# An antibody Fv against an Okeania DjlA-domain protein

The target is a co-chaperone DjlA N-terminal domain-containing protein from an unclassified Okeania.

Target sequence: MNLVSVNNIIQLAALASVVDGHASDQEKNLIVEMGSDLLNTPQEQVRKILDRCIETFENQGFANHSEAALHSGLDALRSLDPSQKHLAFYICEKVIYQDGIESGEIEFIQQLDQLDRTAFS

Starting Fv: VH: QVQLVQSGAEVKKPGASVKVSCKASGYTFTNYYMNWMRQAPGQGLEWMGWIYPYNGDTTYADKFQGRVTFTLDTSISTAYMELSRLRSDDTAVYYCARSNGLPYRSILSYWGQGTLVTVSS VL: DVVMTQSPLSLPVTLGQPASISCRSSQSLQFVGGDNVLHWYLQKPGQSPQLLIYLADNRASGVPDRFSGSGSGTDFTLKISRVEAEDVGVYYCMQNFDDTSTFGQGTKLEIK

Modelled complex:
């Protein structure tokens, strides 16, 4: 998988982890572990990408601005093929489900999936 | 708290149509997929399909394609299932259930109370 | 379509004894990352189904720890370590590996 696709997938996972205000250490560790395994990328490189994404999103202050987060997510999805989108959404769901399947953050992933399907069908 | 309340029991003649309602409360109706199932007397559960209230996208199980239609009234947070050209073997309890997840890994966490539809001559 | 086959279809059990229900799929339900897209539901008499186990081995909120799920690929098991009176009902496995869903036939658990 090329580095641009890896960056975009990890960016989506970073969005999922910050959409409720703050990425926990457990969420970050899960993204690094899954990202490394599923994207065949060294953990150190995944962590560097993840940390940069989280810092950028926290500095922009859009954690509670769902429209801005959706736009960022659509930009990340734009260049991914269907199998890469499935990997991205799978990682996002695992991050969100750490708090249980009733997490409100799943709404974000569902909206993002449908907007992407509608915009680029 | 999440609640799905379905319309009351119905008795229909063969060849008629039936429309079952499912009123949702306790969550943002447009953000979650709604699934429909049925259960004939003494038989198992059968999945009929889903609708996504955000944009009205639907998927129908092959068995029901051409006879079932899912619709919405988002102003009252209500989903509808209409089954046409009823036969006696359509006698069943019909359920709605809200999904927590994308369609291809959907988890049905909340179910309506069921609606008995009896088709008899 | 993915076919889900449950065994047994009828399961009489003595109170306090263990119970085991098998579910087999016609194709692998293992997704990327190793998750198995297989869920278990209980329908108590006169009630709607309720989620027990999701993704093969995760208990849903509020489900007693005497319930456990296991298995991978095509073969899955639901176990009840000590059957209680409130466990009576019909147990269903369900898959939704793609955007369609399939239930098993159901296993009716009864106290004998």
């Amino acid at each position: 998988m090329n580095l641009v696709s890896v960056n975009n997938i990890i960016q989506l996972a970073a969005l999922a982890s910050v959409v409720d205000g703050h990425a926990s250490d457990q969420e970050k560790n899960l993204i690094v572990e899954m990202g490394s395994d599923l994207l065949n990328t060294p953990q150190e490189q995944v962590r560097k990408i993840l940390d940069r994404c989280i810092e950028t999103f926290e500095n922009q202050g859009f954690a509670n601005h769902s429209e801005a987060a959706l736009h960022s997510g659509l930009d990340a999805l734009r260049s991914l093929d269907p199998s890469q989108k499935h990997l991205a959404f799978y990682i996002c769901e695992k991050v969100i489900y750490q708090d249980g399947i009733e997490s409100g953050e799943i709404e974000f992933i569902q909206q993002l999936d449908q907007l992407d399907r509608t915009a680029f069908s | 708290q999440v609640q799905l309340v379905q319309s009351g029991a119905e008795v229909k003649k063969p060849g008629a149509s039936v429309k079952v309602s499912c009123k949702a409360s306790g969550y943002t109706f447009t953000n979650y997929y709604m699934n429909w199932m049925r259960q004939a007397p003494g038989q198992g559960l059968e999945w009929m399909g889903w609708i996504y209230p955000y944009n009205g996208d639907t998927t129908y199980a092959d068995k029901f394609q051409g006879r079932v239609t899912f619709t919405l009234d988002t102003s009252i947070s209500t989903a509808y299932m209409e089954l046409s050209r009823l036969r006696s073997d359509d006698t069943a309890v019909y359920y709605c259930a809200r999904s927590n997840g994308l369609p291809y890994r959907s988890i049905l966490s909340y179910w309506g109370q069921g609606t008995l539809v009896t088709v008899s001559s | 379509d993915v076919v889900m086959t449950q065994s047994p279809l009828s399961l009489p059990v003595t109170l306090g004894q263990p119970a085991s229900i098998s579910c087999r799929s016609s194709q692998s339900l293992q997704f990327v990352g190793g998750d198995n897209v297989l869920h278990w539901y209980l329908q108590k008499p006169g009630q709607s189904p309720q989620l027990l186990i999701y993704l093969a081995d995760n208990r849903a909120s509020g489900v007693p720890d005497r319930f456990s799920g296991s298995g991978s690929g095509t073969d899955f098991t639901l176990k009840i370590s000590r059957v209680e009176a409130e466990d009576v009902g019909v147990y269903y496995c369900m898959q939704n590996f793609d955007d369609t869903s399939t239930f098993g036939q159901g296993t009716k658990l009864e106290i004998k």

Numbering is sequential along each chain. Binder residues are marked heavy or light, and unmarked residues belong to the target.

The site is mostly helical. Initially, CDR-H1 and CDR-H2 meet the polar E107, Q110 and Q114, while CDR-L1 gathers around Y90 and K94. CDR-H3 reaches F89, E93 and the loop bearing I101 and E102.

All structures and outcomes here are computational predictions about the interface, not measurements. Each variant is built on, and compared with, the template, meaning the best design so far.

## Heavy P103V; light V32L and V37L

Predicted binding is improved, and this variant becomes the template. In CDR-H3, heavy V103 gains contacts the proline lacks, lying against H86, F89 and Y90 and hydrogen-bonding to E93 through its backbone. Unlike proline, valine has a backbone NH to donate. In CDR-L1, the longer light L32 adds L38 to its partners L87 and Y90, while light L37 makes no lasting contact. The pose also shifts, so no single swap earns the credit.

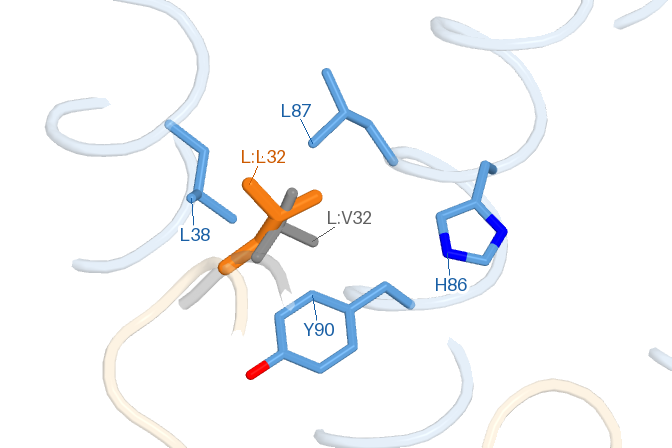
Light V32L, with the old side chain gray, the new one orange, and target L38, H86, L87 and Y90 blue. These views use one predicted model apiece and draw its polar contacts as dashes; the text counts only contacts that most of the models share.

## Heavy T30V, Y54E and G101N; light G34L

Predicted affinity falls sharply, and no reliable pose emerges. In the template, heavy Y54 of CDR-H2 rests on Q114 and hydrogen-bonds to its backbone. Glutamate may replace that ring poorly, and losing two glycines may strain CDR-H3 and CDR-L1.

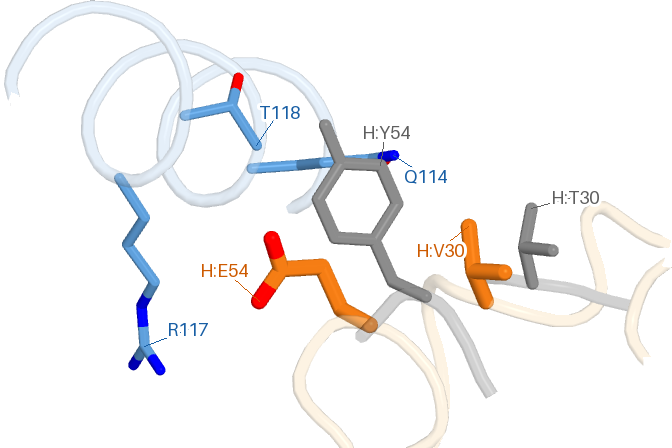
Heavy Y54E and T30V, with Q114, R117 and T118.

## Heavy Y54Q, Y104R and Y110N

This variant is predicted to bind far more weakly and cannot be placed with confidence. Three aromatic rings disappear, including heavy Y54 against Q114 and heavy Y104, in CDR-H3, against Y90 and E93. Flexible polar replacements plausibly cover these surfaces less well.

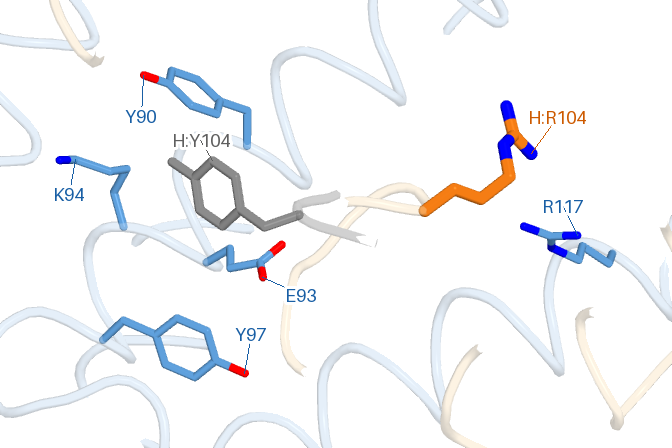
Heavy Y104R laid onto the template pose, with Y90, E93 and K94.

## Heavy Y32F, Y104L and R105L

Predicted binding is reduced. Heavy F32 in CDR-H1 adds contact with I106 and E107, heavy L104 trades Y90 for Y97, and heavy L105 removes a positive charge near R117. However, R117 loses its hydrogen bond to heavy Y33 and its salt bridge to heavy D57, and light L32 leaves L87. Together, the losses may outweigh the gains.

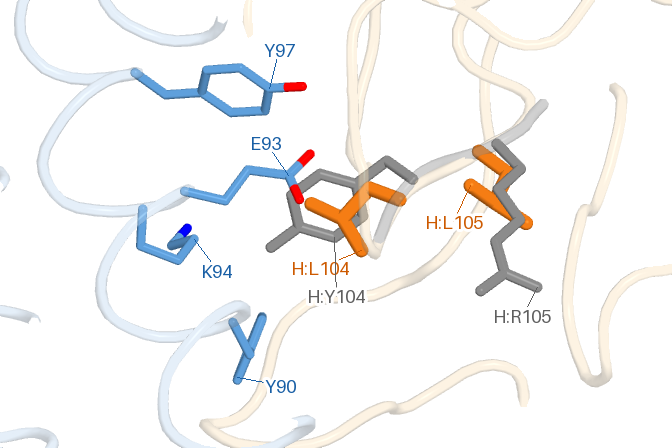
Heavy Y104L and R105L, with Y90, E93 and Y97.

## Light G33V, D35W, Y54F and S61N

Predicted affinity drops steeply, leaving the pose uncertain. The template's light D35, in CDR-L1, hydrogen-bonds to Y90 and forms a salt bridge with K94. Tryptophan removes that charge and adds bulk, a plausible cause, although the accompanying swaps may contribute.

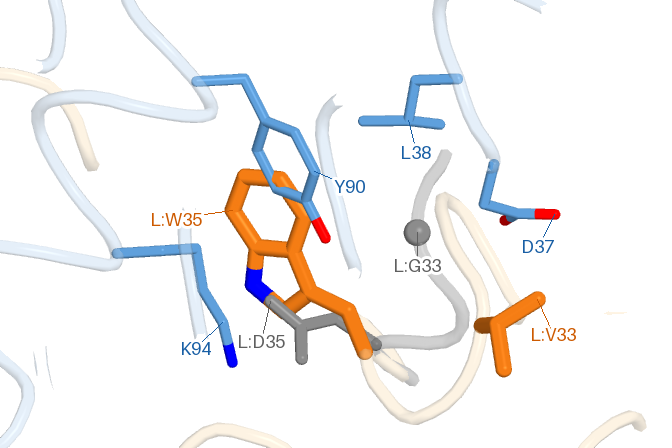
Light D35W and G33V laid onto the template pose, with L38, Y90 and K94.

## Heavy Y52D, G101A, L102D and Y104V

Predicted binding is greatly reduced, with no dependable model of the complex. Heavy L102 of CDR-H3 normally sits against F89 and D113, so aspartate would put a charge between a nonpolar ring and another acid. Heavy Y52, which hydrogen-bonds to Q114, is also lost.

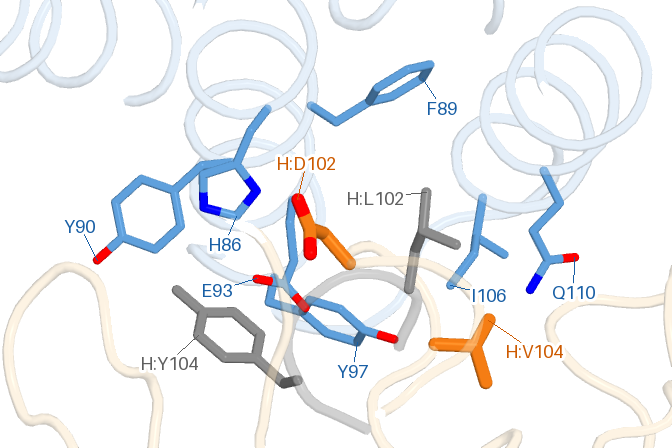
Heavy L102D and Y104V, with F89, Y90 and E93.

## Heavy N31Y, Y54P, G101A and Y110F

Much weaker binding is predicted, and the placement is unresolved. In the template, heavy N31 and heavy Y54 both hydrogen-bond to Q114. Replacing them may loosen that hold, and proline could also distort CDR-H2.

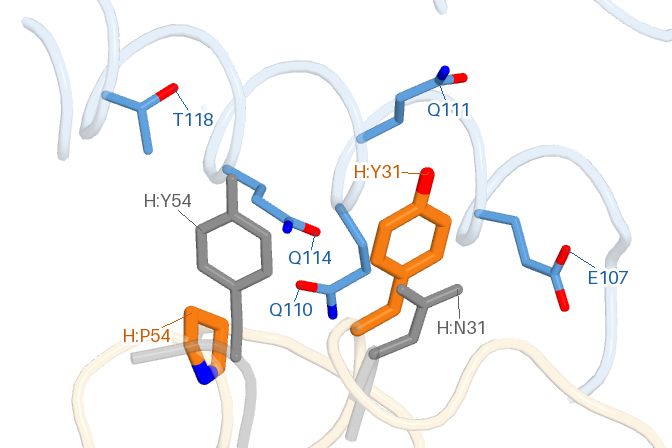
Heavy N31Y and Y54P, with Q110, Q111 and Q114.

## Heavy S109H

Predicted affinity falls a long way. This CDR-H3 serine only grazes the target loop, whereas histidine lies against E102 and hydrogen-bonds to it. Elsewhere, heavy T30 loses its backbone hydrogen bond to Q114. These contacts do not explain so large a decline.

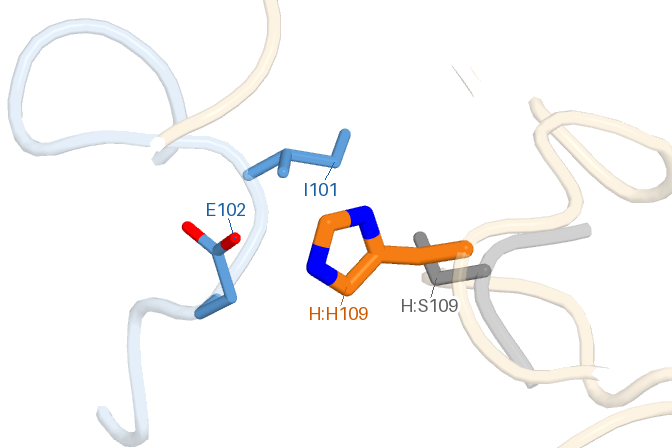
Heavy S109H, with I101 and E102.

## Heavy N31L, Y32F and Y104L

Predicted binding is essentially unchanged, so the template stays. In CDR-H1, heavy L31 gives up a hydrogen bond to Q114 but spreads across E107, Q110 and Q111, while heavy F32 adds I106 and E107. Heavy L104 touches Y90 and Y97, its backbone bonding to E93. Lost contacts with R117 may offset the broader packing.

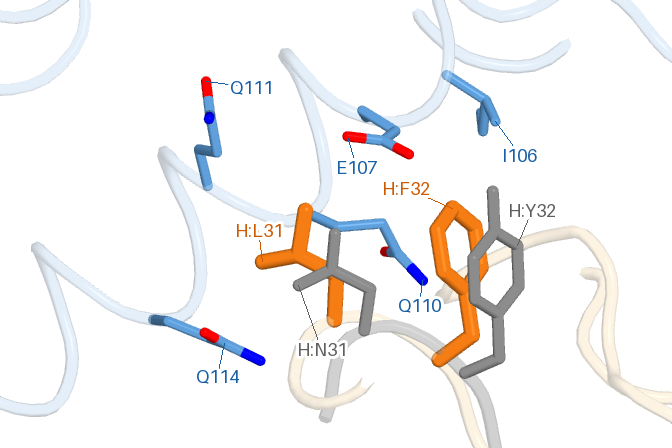
Heavy N31L and Y32F, with I106, E107, Q110 and Q111.

## Heavy Y104Q

This swap alone greatly reduces predicted binding. Glutamine loses the tyrosine's contact with Y90 and only brushes E93, while heavy Y33 loses its bond to R117. The position appears to need a hydrophobic surface facing Y90, which an amide supplies poorly.

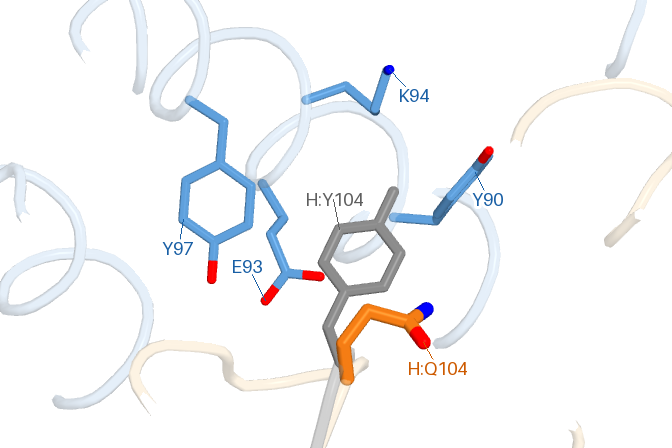
Heavy Y104Q, with Y90, E93, K94 and Y97.

## Heavy T30L, Y54H and N100A; light S61Y

The variant is predicted to bind much more weakly, without a trustworthy pose. Histidine may not reach the Q114 backbone as heavy Y54 does, and alanine offers less surface than heavy N100 of CDR-H3 presents to I101. Neither effect is isolated here.

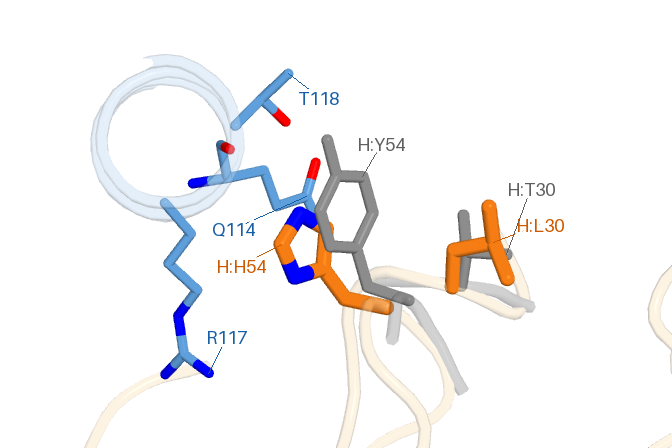
Heavy Y54H and T30L laid onto the template pose, with Q114, R117 and T118.

## Heavy N31L, Y104L, I107L and S109H

Predicted affinity rises, and all four swaps enter the template. Heavy L31 again spans E107, Q110 and Q111, and heavy L104 keeps Y90. In CDR-H3, heavy L107 settles against Y97 and I101, where isoleucine merely skims I101. The retained heavy Y32 gains a hydrogen bond to E107, although contacts with R117 are lost.

Leucine's different branching may suit the Y97 and I101 patch, but the gain belongs to the combination. Heavy H109, unfavorable alone, scarcely meets the target here.

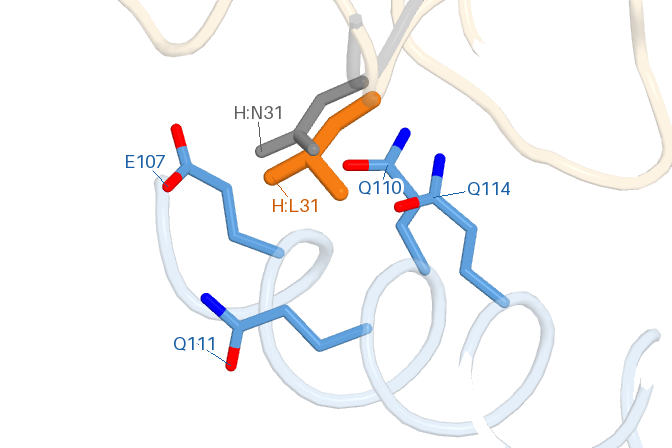
Heavy N31L, with E107, Q110, Q111 and Q114.

## Light G33A

The variant is predicted to bind more tightly and becomes the template. Glycine at this CDR-L1 position hardly reaches D37 and L38, whereas alanine nestles against M34 and L38. Its methyl group probably fills a small hydrophobic gap. Farther away, heavy T28 gains a hydrogen bond to E107, and heavy Y110 meets E102.

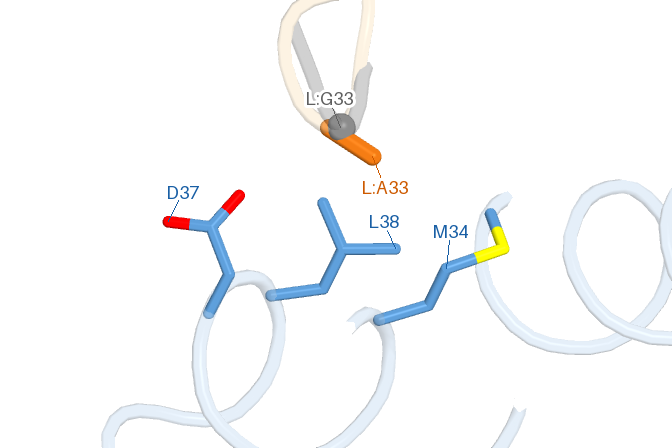
Light G33A, with M34, D37 and L38.

## Light L32G

Predicted affinity falls. Leucine bridges L38, L87 and Y90, while glycine makes only glancing contact with D37 and L38. Light F31 picks up L38, but light A33 loses M34, suggesting that the neighbors cannot replace the missing hydrophobic side chain.

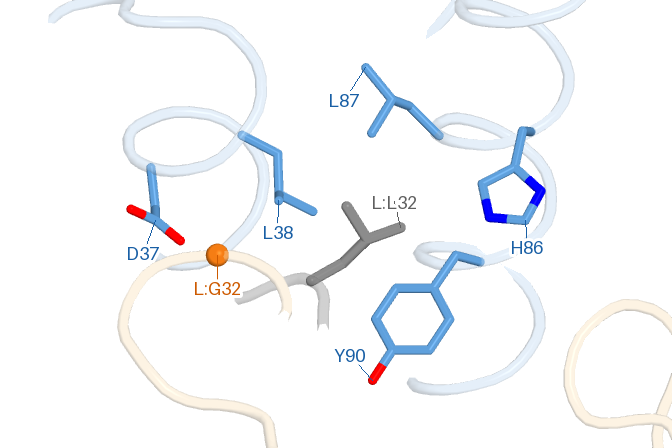
Light L32G, with L38, L87 and Y90.

## Heavy L31R, Y54I, V103S and L104F

Predicted binding is severely reduced, and no convincing pose results. Serine would weaken the nonpolar contact of heavy V103 with F89 and Y90, and isoleucine lacks the hydroxyl of heavy Y54 beside Q114. Any of the four swaps could contribute.

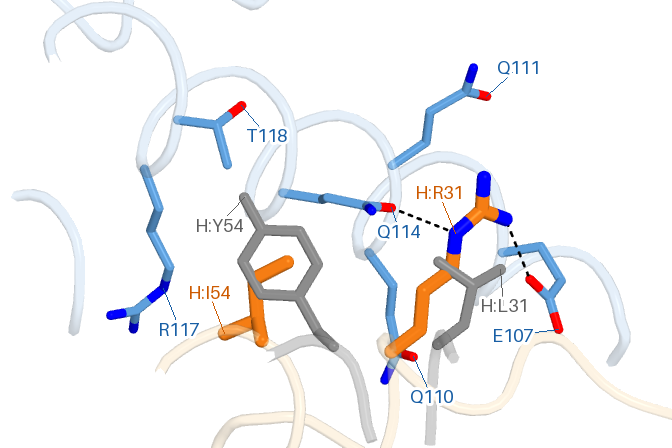
Heavy L31R and Y54I, with E107, Q110 and Q114.

## Heavy Y52I, L104K and L107F; light D35F

Predicted affinity is far lower, and the binding geometry is uncertain. Phenylalanine cannot keep the salt bridge from light D35 to K94, and lysine brings charge where heavy L104 meets Y90. The other swaps may disturb contacts with Q114, Y97 and I101.

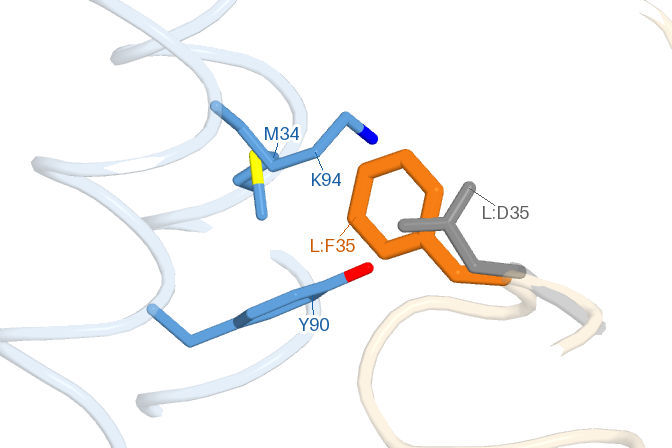
Light D35F laid onto the template pose, with M34, Y90 and K94.

## What the target asks of a binder

The best design is the light G33A variant, which also carries heavy N31L, P103V, Y104L, I107L and S109H, and light V32L and V37L. It is predicted to bind far more tightly than the starting Fv, with a confidently modelled interface.

Final Fv: VH: QVQLVQSGAEVKKPGASVKVSCKASGYTFTLYYMNWMRQAPGQGLEWMGWIYPYNGDTTYADKFQGRVTFTLDTSISTAYMELSRLRSDDTAVYYCARSNGLVLRSLLHYWGQGTLVTVSS VL: DVVMTQSPLSLPVTLGQPASISCRSSQSLQFLAGDNLLHWYLQKPGQSPQLLIYLADNRASGVPDRFSGSGSGTDFTLKISRVEAEDVGVYYCMQNFDDTSTFGQGTKLEIK

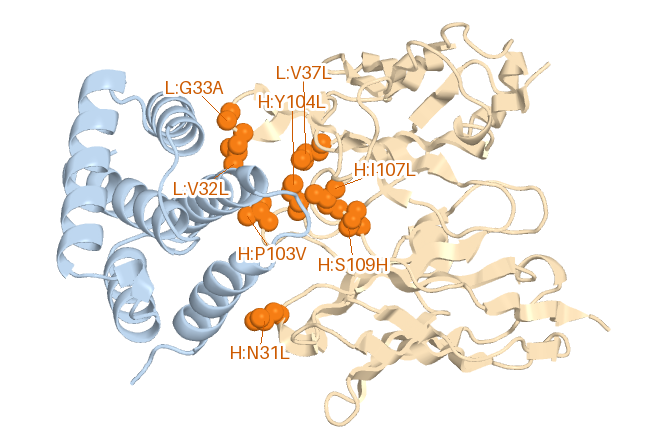
The final complex, with the target pale blue, the binder pale orange, and side chains that differ from the start as orange spheres.

The predictions favor aliphatic side chains against the target's nonpolar surfaces: heavy L102, V103 and L104 around F89 and Y90, and heavy L107 on Y97 and I101. Light L32 and the small light A33 extend this coverage across L87, L38 and M34. Single swaps give the clearest support at heavy 104 and light 32 and 33.

Around this core, the favored design keeps specific polar partners: light D35 for Y90 and K94, heavy Y32 for E107, and heavy Y52 and Y54 for Q114. Heavy L31 covers E107, Q110 and Q111, while bonds to R117 appear dispensable.

The predictions argue against a polar side chain at heavy 104 or trimming light 32 to glycine. Less certainly, because these swaps occur only in groups, they also disfavor polar residues at heavy 102 and 103, and replacing heavy Y54, heavy G101 or light D35.